Scientist: The surface this antibody Fv covers spans helices, strands and loops of an NADH dehydrogenase from Spirochaetales, possibly a single domain of it.

The target is: MTTITVCMGSSCYSKGNSQNAEIIQRFIKNNNLTDTVVVKGSLCSEQCKLGPNIKINDKFFSNVLPETIEGLLERELGINK

The starting design is: VH: QVQLVQSGAEVKKPGASVKVSCKGSGYTFTSGYIHWVRQAPGQRLEWIGEIDPKDGETKYNQKFKGRVTLTVDISASTAYMELSSLRSEDTAVYYCARSLIKKIPAFDIWGQGTLVTVSS VL: DVVMTQSPLSLPVTPGEPASISCRSSQSLLGSDGSNKLNWYLQKPGQSPQLLIYGAFLLDSGVPDRFSGSGSGTDFTLKISRVEAEDVGVYYCMQHHQTPYTFGQGTKVEIK

Predicted starting complex, target first:
Amino acid sequence: MTTITVCMGSSCYSKGNSQNAEIIQRFIKNNNLTDTVVVKGSLCSEQCKLGPNIKINDKFFSNVLPETIEGLLERELGINK
Amino acid sequence: QVQLVQSGAEVKKPGASVKVSCKGSGYTFTSGYIHWVRQAPGQRLEWIGEIDPKDGETKYNQKFKGRVTLTVDISASTAYMELSSLRSEDTAVYYCARSLIKKIPAFDIWGQGTLVTVSS
Amino acid sequence: DVVMTQSPLSLPVTPGEPASISCRSSQSLLGSDGSNKLNWYLQKPGQSPQLLIYGAFLLDSGVPDRFSGSGSGTDFTLKISRVEAEDVGVYYCMQHHQTPYTFGQGTKVEIK
């Protein structure tokens, strides 16, 4: 089970992380990962100034943009060639 | 530890008013919103309104507008809900709840609830 | 007001089996930012409600990964992949697309 955590603090939200969350969810559905990946939100984050932030298991990623997140997911989840 | 602690149970007669307090601790009180939600016996949850502690701005469920007043005392880290002209159908458990993000009213911390009983 | 309708209203389950709860809104909950304004709460017996899911699918911190949310627009689902004894209580969906924020009737989950 892989856990993806999306920062939903005010700064991360305003920088597009709600859009990142929707892209993540769609990516999981389209790649048949609903049984192996869980998506969580974080409402309290002291790291918002580095945002938009996501975490995949224990790996932290800052400045994640909607334009780049699918490539990140492909790499970190080991899919799509 | 983040907590919301409410005042104790109240018994009131029809036509009276009640004021329930909600004290926040373990976080910066002005960093989020305080919502009020009630639950009559065997009924669904019902949102009453919200207040922004930073400036005292409120939104009310129109069902309660004119009878409910939400206030805060920032120095005491305490929110208040006052409901007037009480009726027997106002008998319910009244909760306060916090949301941290303006655009995301997700109530992540709830008070323990305050039973308000209205009976003749 | 946006009307929220849950089904079933009562859901007896055997421990270890999956559970699924439906929530339907009278209007689309899809916001202009592309997110669905739908939260799920659990009220365990004798307790205050607790947040499970917001944005239709985002699990709150500390919520076990056996819980999941899905759906968009007017149709939403909460799933528990393997029900445990601690999962008993009443589950509520809530919309916050417009004020007043409104809750479903609740779905009572019981072990049987």

Numbering is sequential along each chain. Binder residues carry HC or LC, for heavy or light chain, and unprefixed residues belong to the target. How do the two meet?

Colleague: The third HC loop lies against M8, G9, S10, Y13 and L43. The second LC loop and nearby framework follow the stretch from V38 to L43 and reach the helix bearing A21, E22 and Q25. All structures and binding effects here are computed, and would need confirming by experiment.

Scientist: What happens with LC D33T and LC Y54V?

Colleague: LC D33 hydrogen-bonds to Y13, while LC Y54 rests on M8, G41 and L43 and bonds to the backbone of G41 and S42. Computed binding goes down sharply, with no reliable pose. Valine lacks tyrosine's ring and hydroxyl, a plausible cost, though either mutation could be responsible.

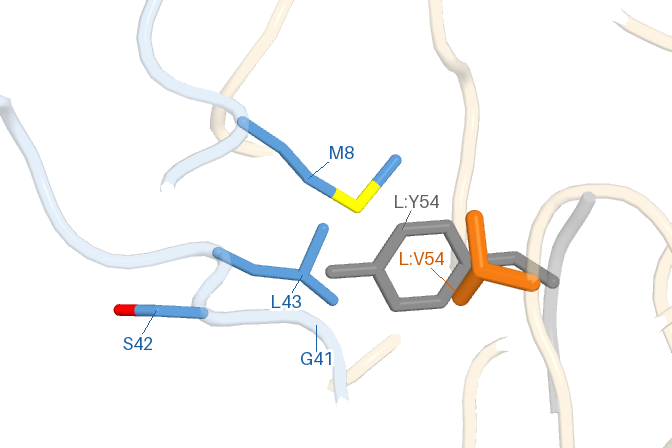
LC Y54V is shown with the old side chain gray, the new one orange, and target residues M8, G41, S42 and L43 blue. Only one of the repeated predictions is pictured each time, with dashes for its possible hydrogen bonds; the text follows the consensus of the predictions, so the two can differ.

Scientist: And HC I101L with LC S35R?

Colleague: HC I101 sits against G9 and S10, and LC S35 grazes E22. By the model, this design is far less likely to bind. Its placement is too uncertain for contacts to explain why.

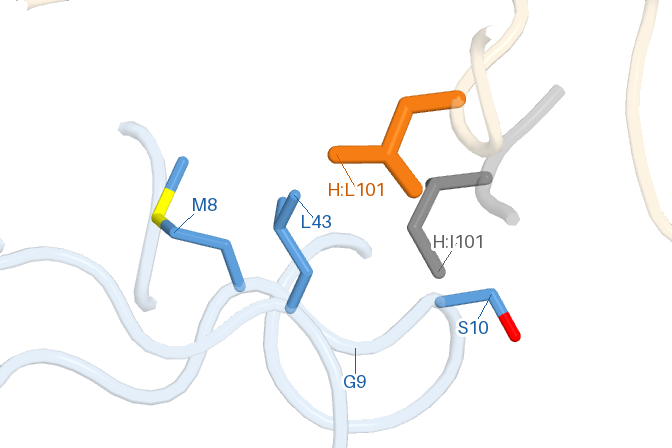
HC I101L appears beside M8, G9, S10 and L43.

Scientist: What about HC I101V, HC K103D and LC F57L?

Colleague: HC I101 meets G9 and S10, HC K103 leans on Y13, and LC F57 covers A21, E22, Q25 and V39. The modelled interface deteriorates badly, leaving no dependable pose. Leucine may cover the helix less well, but the effects cannot be separated.

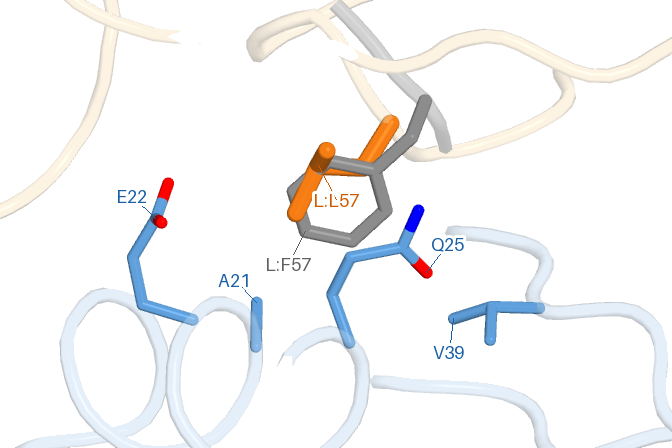
LC F57L faces A21, E22, Q25 and V39.

Scientist: Suppose the mutations are HC I101T, HC I104F and LC L58I?

Colleague: The original residues touch G9 and S10, M8 and Y13, and M8, K40 and G41, respectively. Computed binding drops steeply. The phenylalanine keeps both partners, but the threonine only brushes M8 and S10, and LC I58 loses G41. HC K103 also leaves Y13 and LC Y54 leaves L43, suggesting a generally looser fit.

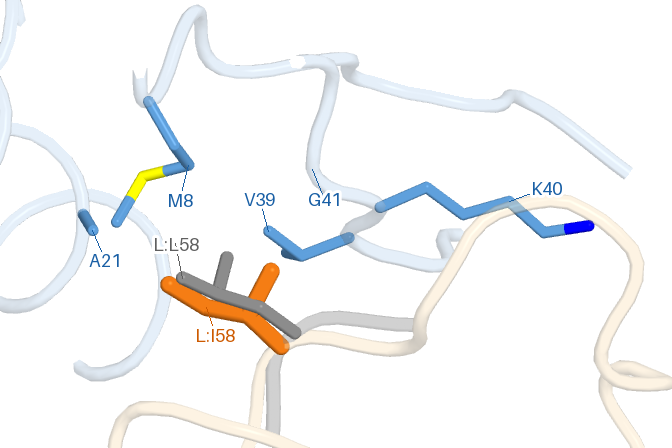
LC L58I is drawn with M8, K40 and G41.

Scientist: How does LC L58I fare alongside LC S35F and LC D60E?

Colleague: LC L58 lies on M8, K40 and G41, while LC S35 skims E22 and LC D60 skims L43. The design is much less likely to bind, by the model, and has no settled pose. Isoleucine's branching near the backbone may fit poorly, though neither design isolates it.

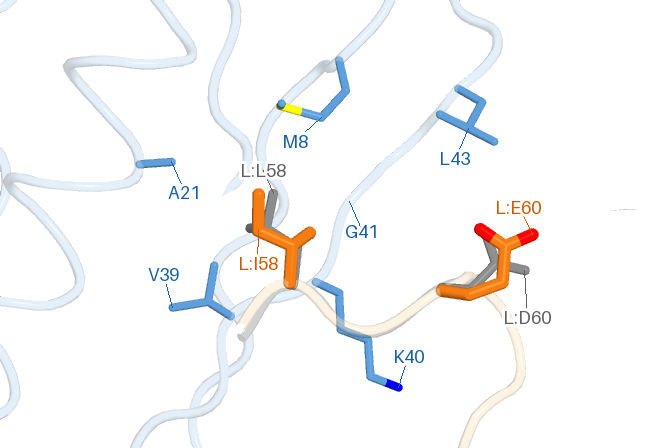
LC L58I and LC D60E appear with M8, K40, G41 and L43.

Scientist: What do HC K102E, HC K103D and LC D60Q do?

Colleague: HC K102 has no steady partner, HC K103 contacts Y13, and LC D60 just reaches L43. Computed binding falls a long way. HC D103 hardly meets Y13, although HC I101 gains M8. The reduced packing or the two charge reversals may be the cause. The start remains the running best.

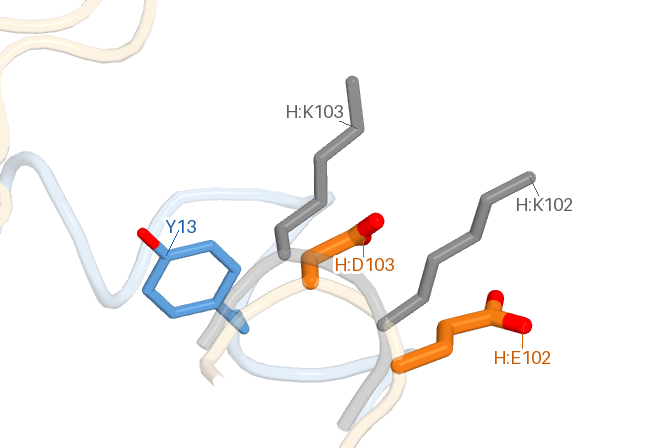
HC K103D and HC K102E are shown with Y13.

Scientist: And HC K103G with HC I104L?

Colleague: Both old side chains touch Y13, and HC I104 also touches M8. The modelled interface improves, and both mutations enter the running best. HC G103 hydrogen-bonds to Y13 through its backbone, and HC L104 keeps M8 and Y13. HC I101 gains Y13, while LC D33 switches its bond from Y13 to S18. Glycine's flexibility may let the loop settle around Y13, though leucine could contribute.

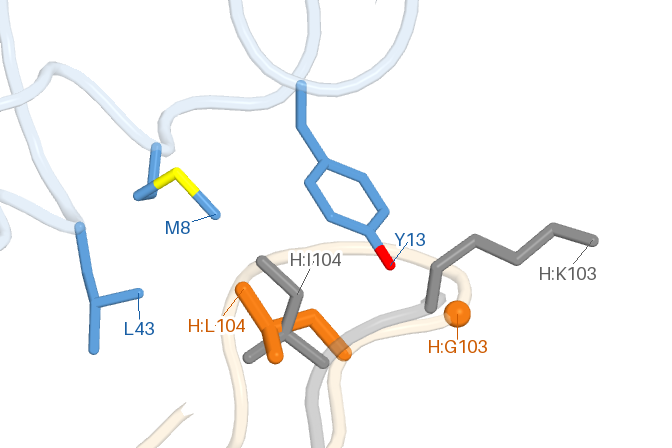
HC I104L and HC K103G appear with M8, Y13 and L43.

Scientist: From there, what about HC G103I and LC Y54S?

Colleague: These replace the glycine bonded to Y13 and the tyrosine spanning M8 and G41 to L43. Computed binding goes far down, and no trustworthy pose emerges. Isoleucine may restrict the loop, and serine is probably too short to stand in for tyrosine.

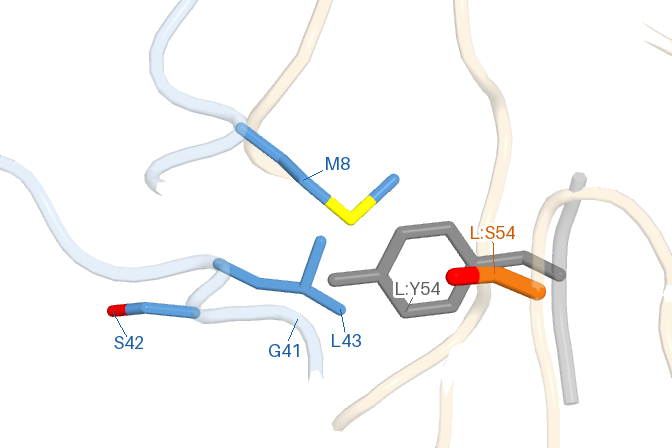
LC Y54S is drawn beside M8, G41, S42 and L43.

Scientist: What comes of HC I101N with LC S61E?

Colleague: HC I101 now touches M8, G9, S10 and Y13, and LC S61 grazes G41. This design is more likely to bind, by the model, so both mutations carry forward. HC N101 hydrogen-bonds to the M8 backbone and retains Y13, while LC E61 rests against S42. A polar side chain may suit that accessible backbone, but either mutation could supply the gain.

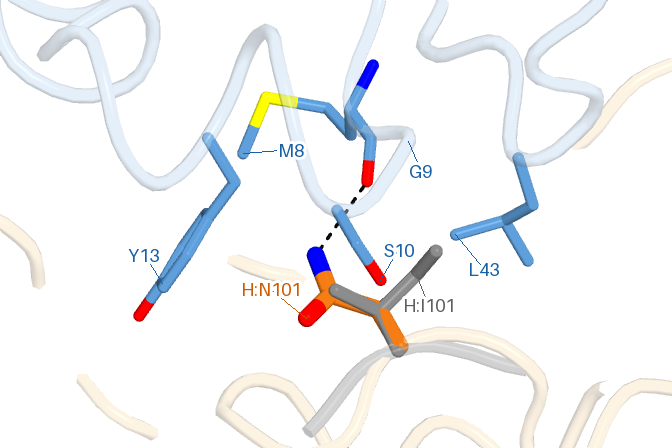
HC I101N is shown among M8, G9, S10 and Y13.

Scientist: How about LC Y54I and LC L59Y?

Colleague: LC Y54 bonds to G41 and S42. LC L59 touches K40 and pairs backbone to backbone with V39 and G41, as neighboring strands do. The modelled interface deteriorates greatly. LC I54 keeps M8 and L43, and LC Y59 meets L43, but all those hydrogen bonds vanish, as does the one from HC G103 to Y13. Hydrophobic contact apparently cannot replace them.

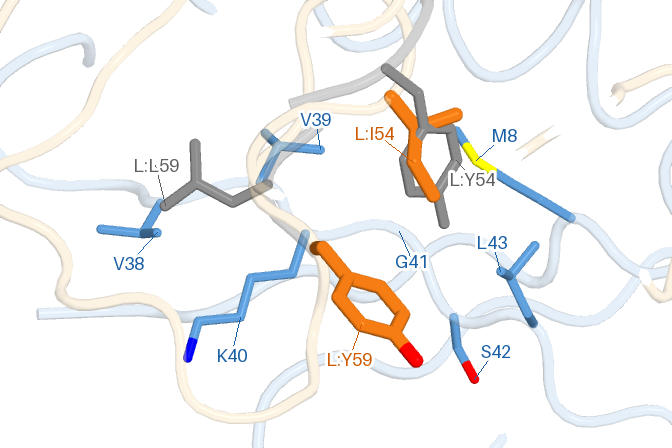
LC Y54I and LC L59Y appear with M8 and V38 through L43.

Scientist: And LC Y54M with LC F57I?

Colleague: The tyrosine holds M8 and G41 to L43, and the phenylalanine covers the helix and V39. Computed binding goes down heavily. Methionine preserves the packing without the hydrogen bonds, isoleucine reaches only Q25, and HC G103 loses its Y13 bond. Both the hydroxyl and the broad ring over the helix probably matter.

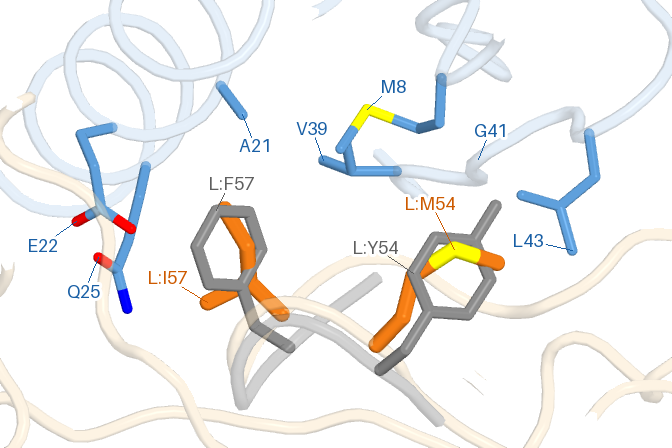
LC Y54M and LC F57I are drawn with M8, A21, E22, Q25, G41 and L43.

Scientist: What follows from HC L104M and LC L59W?

Colleague: HC L104 contacts M8 and Y13, and LC L59 pairs with V39 and G41. By the model, binding becomes far less likely. Methionine keeps both partners. Tryptophan touches V38 and K40 but loses the V39 bond, while LC L58 loses K40 and LC D65 loses V38. Its bulk may disturb the strand pairing.

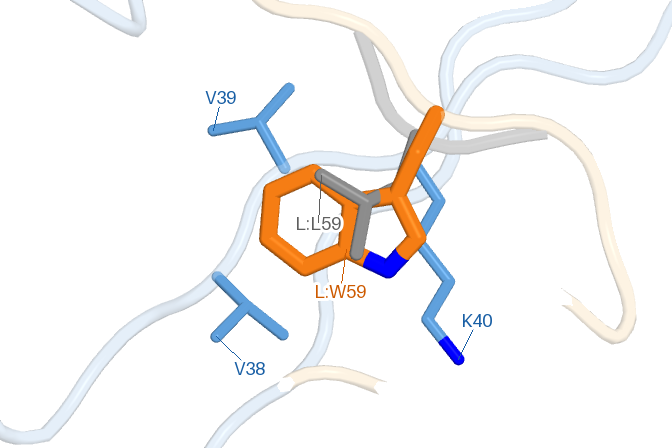
LC L59W is shown beside V38, V39 and K40.

Scientist: What if LC L59D, LC D60R and LC E61D come together?

Colleague: LC L59 pairs with the strand and touches K40, LC D60 brushes G41 and L43, and LC E61 meets S42. There is a large fall in computed binding. LC D61 loses S42, yet the pairing survives and new contacts form, including a salt bridge from LC D65 to K40. The contacts don't explain so large a loss.

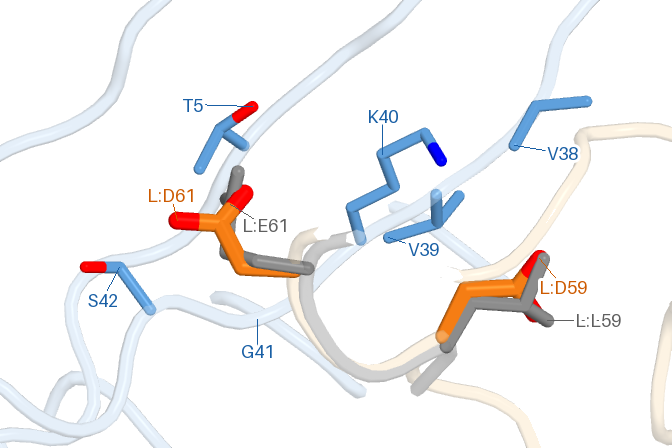
LC L59D and LC E61D appear with T5 and V38 through S42.

Scientist: And HC D108M, LC D33F and LC L58D?

Colleague: HC D108 touches L43, LC D33 bonds to S18, and LC L58 nestles among M8, A21, K40 and G41. The modelled interface deteriorates severely, with no clear pose. Phenylalanine cannot make that hydrogen bond, and a charge in the leucine's largely nonpolar niche is probably costly.

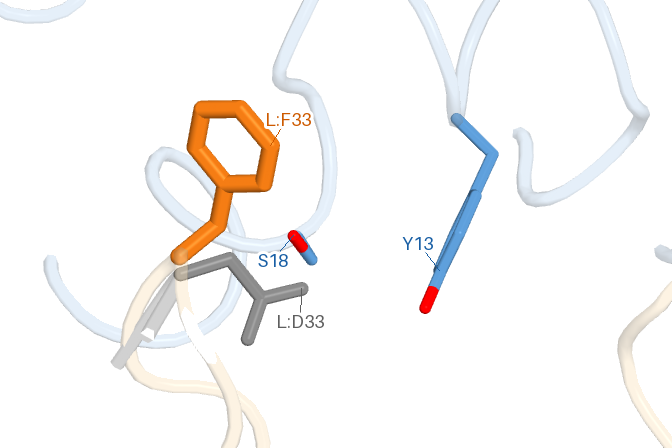
LC D33F is laid onto the earlier design's pose, beside Y13 and S18.

Scientist: What about LC D33T, LC L58F and LC L59Q?

Colleague: The old residues bond to S18, fill the niche by M8, and pair with V39 and G41, respectively. The model makes this design much less likely to bind and cannot place it reliably. Phenylalanine might crowd the niche, though no mutation can be singled out.

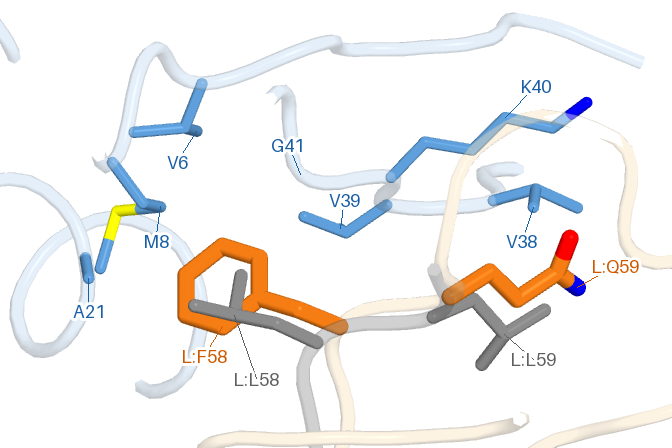
LC L58F and LC L59Q are drawn with V6, M8, A21 and V38 through G41.

Scientist: How do HC G103L and HC D108F fare?

Colleague: HC G103 bonds to Y13, and HC D108 lies against L43. Computed binding goes down markedly. Both replacements touch the same partners, but the Y13 bond disappears, HC N101 loses M8 and Y13, and LC Y54 loses its G41 bond. The larger side chains may shift the loop.

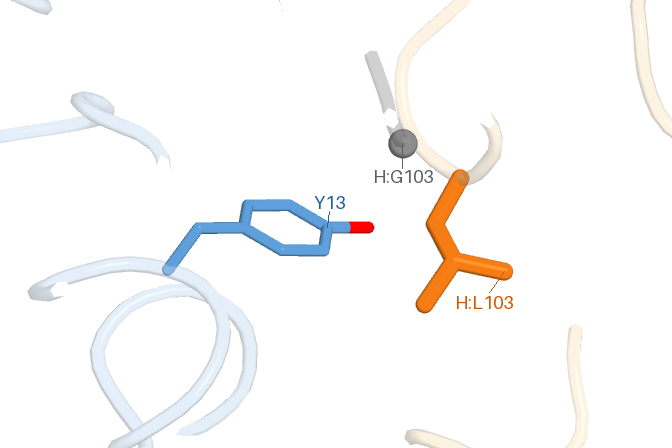
HC G103L is shown next to Y13.

Scientist: And LC Y54D with LC L58H?

Colleague: Both old residues contact M8 and G41, with the tyrosine also reaching S42 and L43, and the leucine A21 and K40. The modelled interface deteriorates drastically, and the pose is unresolved. These polar replacements probably cover the hydrophobic patch around M8 poorly.

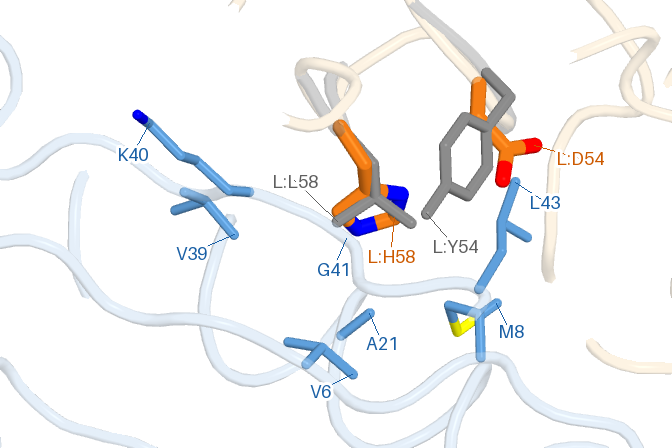
LC L58H and LC Y54D are laid onto the earlier design's pose, near M8, A21, K40, G41 and L43.

Scientist: What happens with HC S31D, HC N101T and LC L30V?

Colleague: HC N101 bonds to the M8 backbone and touches Y13, while the other two lack steady target contacts. Computed binding goes up, and all three join the running best. Threonine keeps asparagine's interactions, HC D31 and LC V30 still have no steady partner, and the HC K102 backbone gains a bond to S10. Threonine makes no M8 bond in the earlier HC I101T design, so its fit may depend on its neighbors. Indirect help from the other mutations remains possible.

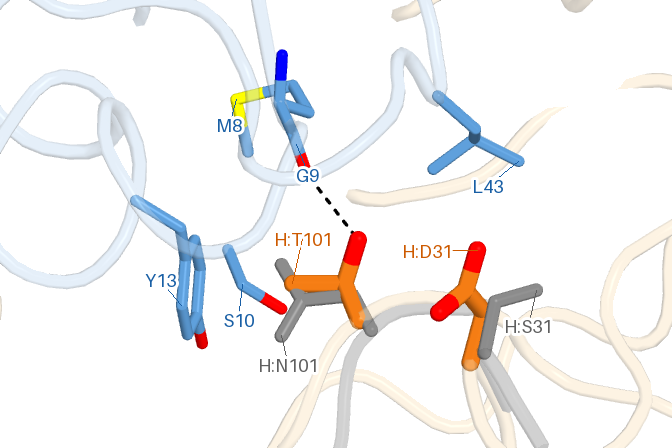
HC N101T and HC S31D appear with M8, G9, S10 and Y13.

Scientist: Which design is best overall?

Colleague: That one, which by the model is far more likely to bind than the start and has a confidently predicted interface. It carries HC S31D, HC I101T, HC K103G, HC I104L, LC L30V and LC S61E.

Its sequence is: VH: QVQLVQSGAEVKKPGASVKVSCKGSGYTFTDGYIHWVRQAPGQRLEWIGEIDPKDGETKYNQKFKGRVTLTVDISASTAYMELSSLRSEDTAVYYCARSLTKGLPAFDIWGQGTLVTVSS VL: DVVMTQSPLSLPVTPGEPASISCRSSQSLVGSDGSNKLNWYLQKPGQSPQLLIYGAFLLDEGVPDRFSGSGSGTDFTLKISRVEAEDVGVYYCMQHHQTPYTFGQGTKVEIK

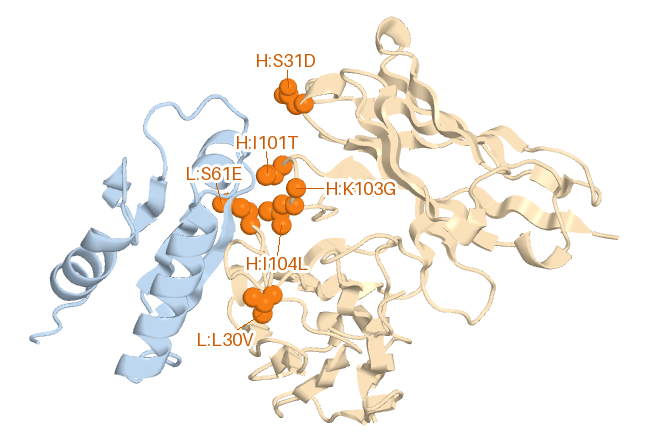
The whole final complex shows the target in pale blue and the binder in pale orange, with side chains that differ from the start as orange spheres.

Scientist: So what does this target want from a binder?

Colleague: The predictions favor hydrophobic cover around M8, surrounded by hydrogen bonds involving backbone. LC Y54 supplies a ring for M8 and L43 and a hydroxyl suited to the backbone of G41 and S42. LC F57 spreads over the helix, LC L58 fills the niche by V6, M8 and A21, and LC L59 pairs with V39 and G41.

Around Y13, they favor a small polar residue such as HC T101 or HC N101 bonding to the M8 backbone, together with flexible HC G103 and aliphatic HC L104. Hydrogen bonds from HC K102 to S10, LC D33 to S18 and LC K37 to Y13 complete that side.

They disfavor designs that remove either LC aromatic ring, replace either of those LC leucines, or put bulk in place of HC G103. Because every design combines mutations, each single-position preference remains an inference.